Client: My target is a cytosolic protein from Bacillota: MGFMDMFKTHFESGERATDEVLMTHYYKNNYQQTKAGLLEVAKELDFNVAFEDDIRQELMLKRKDCEVIVTIVKINPIETTVDFTVNTAGLISFGKGKKVIQSLYQALDKRLMFKGLALNR

My starting minibinder is: SLLKRLAAIFRQPGVSDDEIMAEVMREMEASGEVPPEEIRRFREEWENMSPRAKARQRRRMLLAVDFAQ

Consultant: The structures and effects discussed here are computed predictions, with no binding measurements behind them.

Client: Would the binder substitutions R58F, R60Y and M61V together help or hurt the interaction?

Consultant: Hurt, and badly, in the prediction. In the binder's fourth helix, R58 and R60 form salt bridges with target E58 and E12, while M61 rests against target F7. The variant has no reliable placement. Losing the charge pairs may contribute, but this step cannot separate the substitutions. The starting design remains the template, the best design so far.

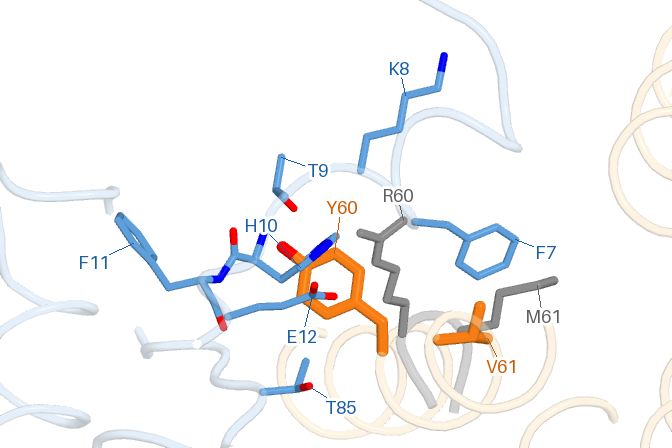
R60Y and M61V overlaid on the template's pose near target F7, H10 and E12, with old side chains gray, new ones orange and target residues blue. Only one of the repeated predictions is pictured each time, with dashes for its possible hydrogen bonds; some don't hold up in repeat predictions, and the text doesn't count them.

Client: Is binding worse or better with F67W?

Consultant: Neither; predicted binding is about unchanged. Near the end of the fourth helix, either ring lies against target C66, E67, T88 and A89. Tryptophan lacks phenylalanine's contact with target N87 and backbone hydrogen bond to target E67. The template keeps F67.

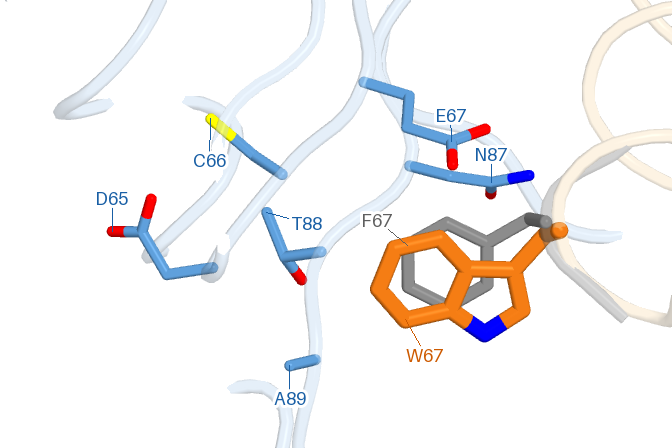
F67W beside target C66, E67, N87, T88 and A89.

Client: With P13R, is binding tightened or loosened?

Consultant: Tightened, by the look of the prediction. This binder loop proline has no consistent target contact, whereas arginine brushes target E52 and D53. A positive charge plausibly suits that acidic pair, though such light contact leaves the explanation uncertain. P13R joins the template.

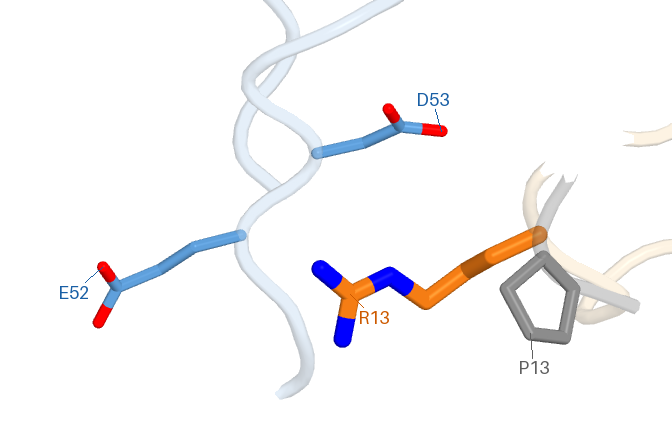
P13R beside target E52 and D53.

Client: Before I put M28L on the order sheet, does it hurt binding?

Consultant: Yes, predicted binding suffers severely. M28, in the binder's second helix, nestles against target F3 and M4, and leucine leaves no dependable pose. Its shorter, branched side chain may fit less readily than a long, flexible one. M28 stays.

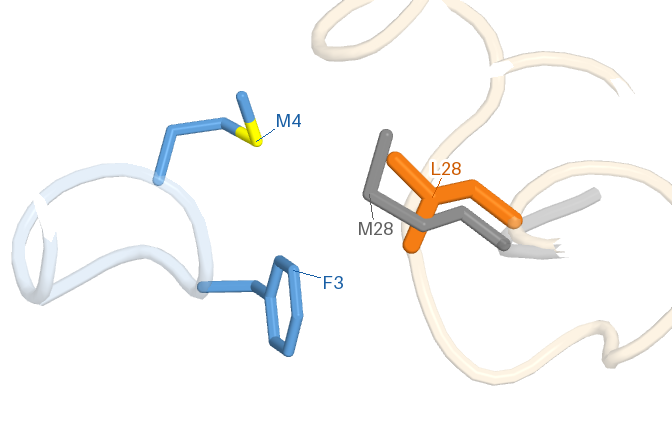
M28L beside target F3 and M4.

Client: Would F42V, R59V and F67G together help or hurt?

Consultant: Hurt, by a large predicted margin. Binder F42, in the third helix, touches target M4; binder R59 pairs with target E58 and lies along I69; binder F67 covers target E67 and N87 through A89. With all three shortened, the complex is uncertain. Lost packing and charge are plausible causes, with no single culprit identifiable. The template stands.

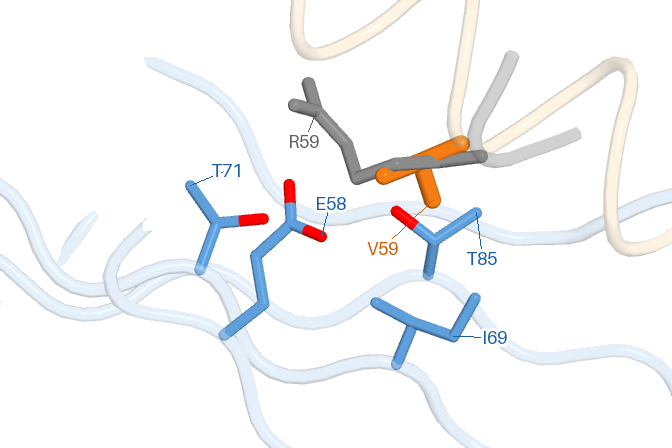
R59V beside target E58, I69 and T71.

Client: Is binding worse or better with F67K?

Consultant: Much worse, as modelled. Lysine only grazes target E67, N87 and T88, where the ring sits snugly, and binder L63 loses contact with target V68. Despite the nearby acid, this patch seems to favor a broad ring over a positive charge. F67 stays.

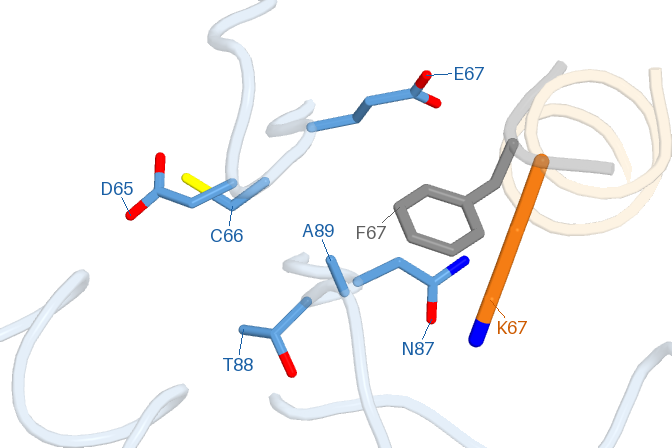
F67K beside target E67, N87, T88 and A89.

Client: With E38R, R58E and L63I, is binding tightened or loosened?

Consultant: Greatly loosened, the prediction suggests. Binder E38, in the third helix, accepts hydrogen bonds from the backbone of target F3 and M4, which arginine's side chain cannot do. R58E puts an acid opposite target E58, and L63I reshapes a side chain lying across the target's strands. No convincing pose emerges, and any of these could be responsible. None is kept.

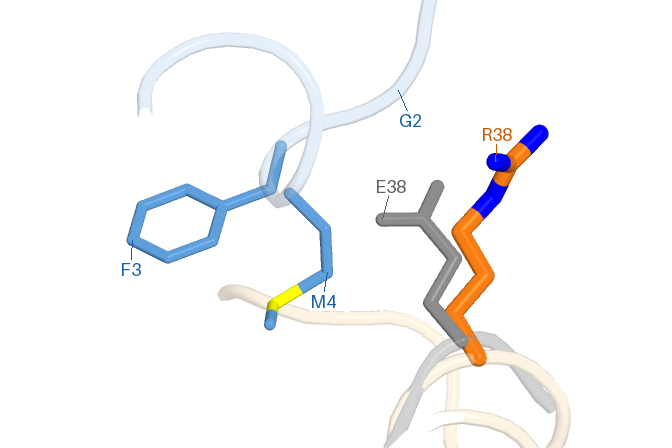
E38R overlaid on the template's pose near target G2, F3 and M4.

Client: Before I order L62F, does it hurt binding?

Consultant: No, it is actually predicted to help. Leucine in the binder's fourth helix contacts target F51 and I69; phenylalanine keeps both and also reaches target M60, probably filling this hydrophobic patch more fully. Binder R11 and R13 also gain contact with target F51, and R11 hydrogen bonds to the backbone of target A50. The template now carries P13R and L62F.

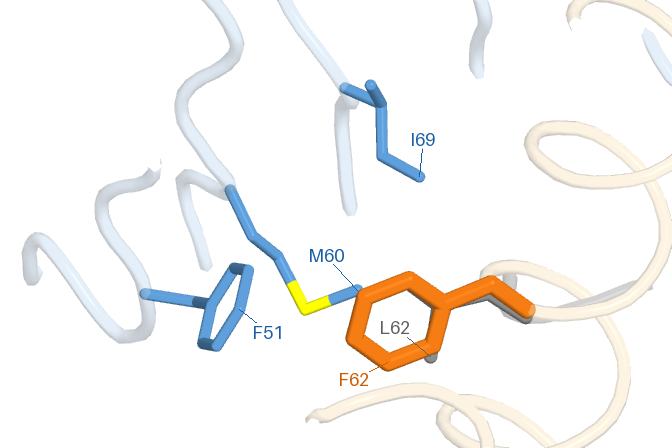
L62F beside target F51, M60 and I69.

Client: Would R60P help or hurt the interaction?

Consultant: Hurt, heavily, according to the prediction. Binder R60 hydrogen bonds to target H10 and forms a salt bridge with target E12. Proline's side chain can do neither and tends to disrupt helices, either of which could explain why the variant finds no clear position. R60 stays.

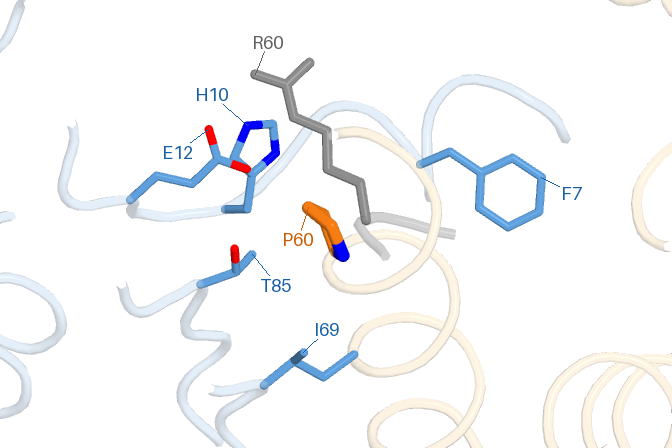
R60P overlaid on the template's pose near target F7, H10 and E12.

Client: Is binding worse or better with R56N, L63T and F67L?

Consultant: Far worse, as computed. This step removes the charge pairing binder R56 with target E12, shrinks binder L63 against the target's strands, and takes away the ring beside target N87 through A89. Without a trustworthy pose or separate variants, the blame cannot be divided. The template is unchanged.

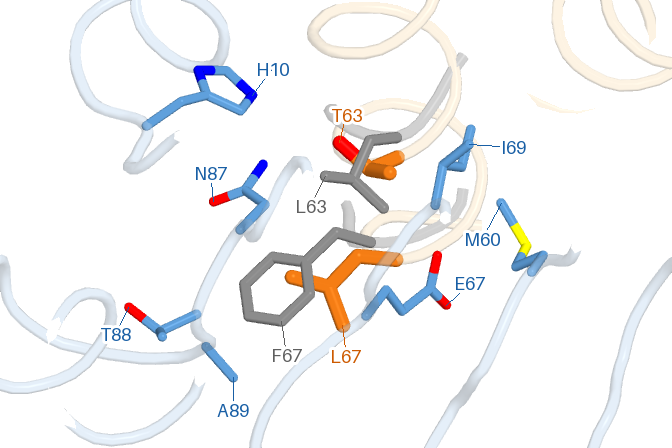
L63T and F67L beside target E67, I69, N87 and A89.

Client: With L2A, is binding tightened or loosened?

Consultant: Sharply loosened, going by the prediction. L2, in the binder's first helix, leans on target F3, and the alanine variant cannot be placed reliably. A methyl group is probably too short to cover that ring. L2 stays.

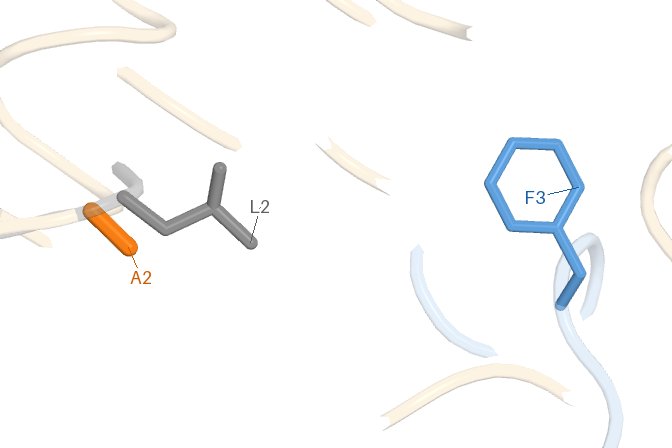
L2A beside target F3.

Client: Before L63Q goes on the order sheet, does it hurt binding?

Consultant: Yes, modelled binding suffers greatly. Binder L63 spans target E67 through I69 and T85 through N87. Glutamine gives no settled pose, perhaps because burying its polar amide against those strands is costly. The template keeps leucine.

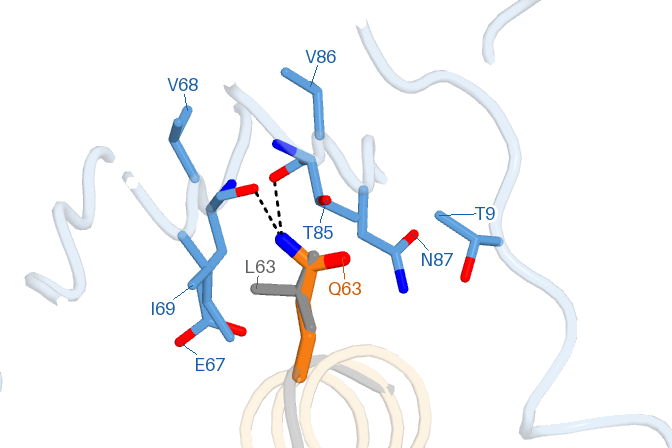
L63Q beside target E67 through I69 and T85 through N87.

Client: Would L63H help or hurt?

Consultant: Hurt, with another large predicted loss. Leucine's fit across the same strands gives way to an uncertain complex. Histidine and glutamine differ in shape but are both more polar than leucine, suggesting that this spot favors a nonpolar side chain. L63 stays.

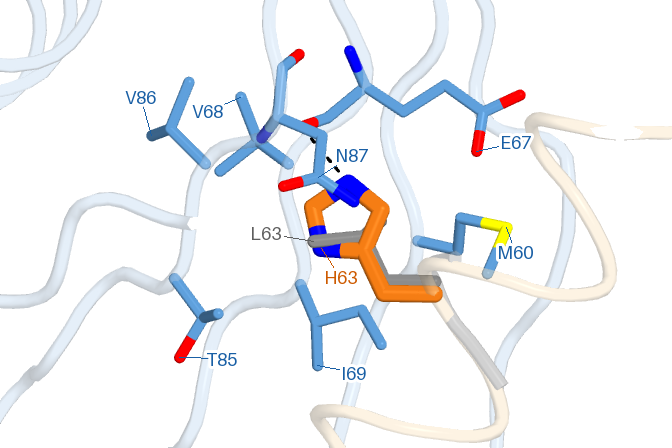
L63H beside target E67, I69, T85 and N87.

Client: Is binding worse or better with M28R?

Consultant: Neither; it is predicted to be about the same. Methionine contacts target F3 and M4, while arginine contacts target F3 and M6 and hydrogen bonds to the F3 backbone. Binder M25 and F42 gain contact with target F3, but binder L2 loses its contact and E38 its hydrogen bond there. These exchanges may cancel. Given M28L, length and flexibility seem to matter here. The template keeps M28.

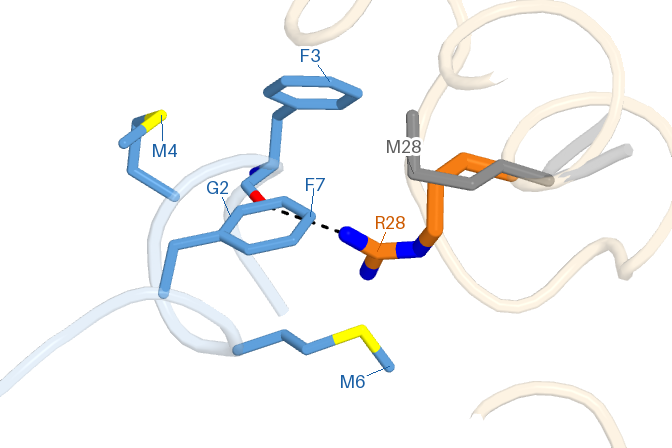
M28R beside target F3, M4 and M6.

Client: With R58V, is binding tightened or loosened?

Consultant: Loosened a great deal, in the prediction. Binder R58 lies against target R56 despite their like charges and forms a salt bridge with target E58. Valine yields no credible pose, so the bridge and packing probably outweigh any repulsion. R58 stays.

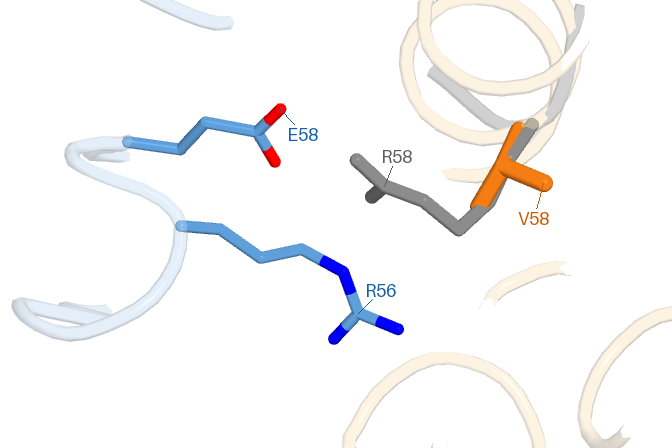
R58V overlaid on the template's pose near target R56 and E58.

Client: Before I order M61L, tell me: does it hurt binding?

Consultant: Yes, binding is expected to suffer. Both side chains touch target F7, so that contact alone does not explain it. Elsewhere, binder L3 loses target M6, binder F67 loses its backbone hydrogen bond to target E67, and contacts with target H10 rearrange, hinting at a shifted fit. M61 stays.

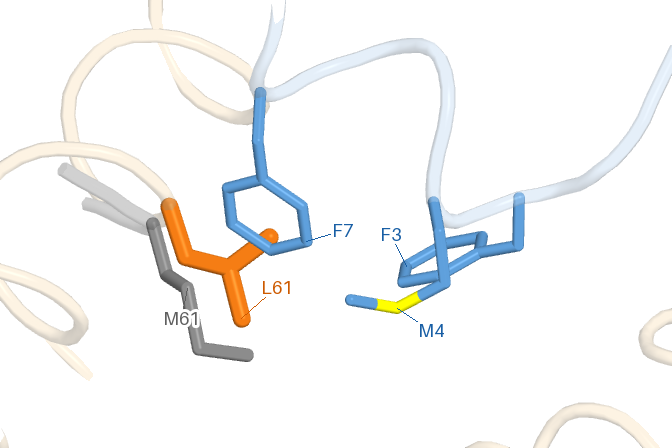
M61L beside target F3, M4 and F7.

Client: Would L2M, F42L and F67W together help or hurt?

Consultant: Help, according to the prediction. Binder M2 and L42 preserve the contacts with target F3 and M4, respectively. W67 covers phenylalanine's patch and extends to target D65 and C66, though without the backbone hydrogen bond to target E67. Binder L3 and M28 lose touch with target M6 and M4. F67W alone is neutral on the starting design, so the credit belongs to the combination, and all three enter the template.

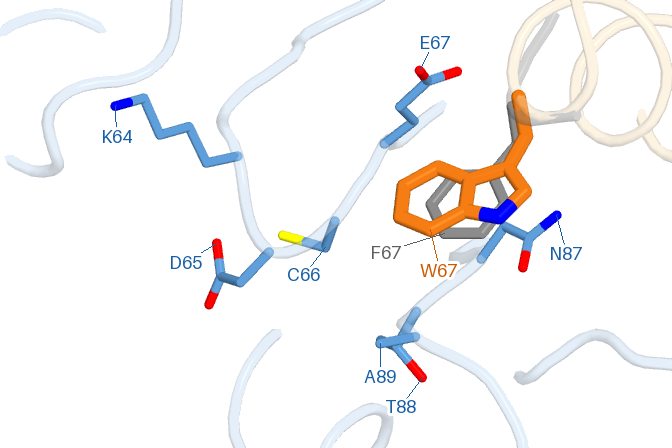
F67W beside target D65 through E67 and N87 through A89.

Client: Which design comes out best overall?

Consultant: The one carrying L2M, P13R, F42L, L62F and F67W, predicted to bind far better than the start, with a confidently modelled interface: SMLKRLAAIFRQRGVSDDEIMAEVMREMEASGEVPPEEIRRLREEWENMSPRAKARQRRRMFLAVDWAQ

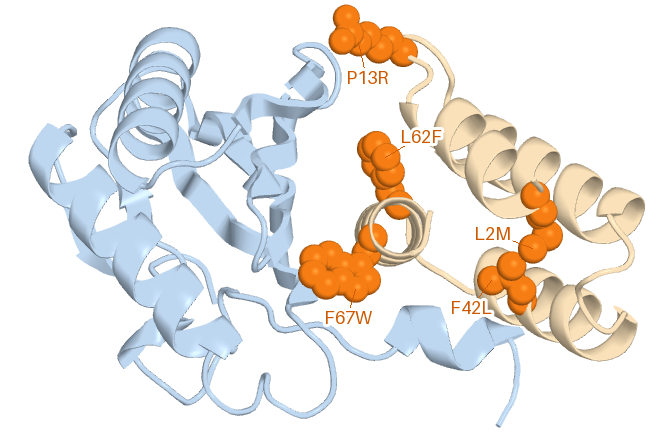
The final complex, with the target pale blue, the binder pale orange and side chains that differ from the start as orange spheres.

Client: What does this target want from a binder?

Consultant: The predictions favor a fourth helix that lays nonpolar side chains across the target's strands: phenylalanine at binder position 62 against target F51, M60 and I69, leucine at 63, and an aromatic ring at 67. Methionine is preferred to leucine at 61, beside target F7. They also favor keeping binder arginines 58 and 60 opposite target E58 and E12. Binder R56 and R59 make similar salt bridges, though neither is changed alone.

Around target F3 and M4, the favored binder has leucine or methionine at 2, a long, flexible side chain at 28 and, on less direct evidence, glutamate at 38 and a sizeable hydrophobic residue at 42. Arginine suits binder position 13, near target E52.

In the binder, the predictions argue against polar residues at 63, lysine at 67, proline at 60, valine at 58, alanine at 2, and assuming that leucine can stand in for methionine at 28 or 61.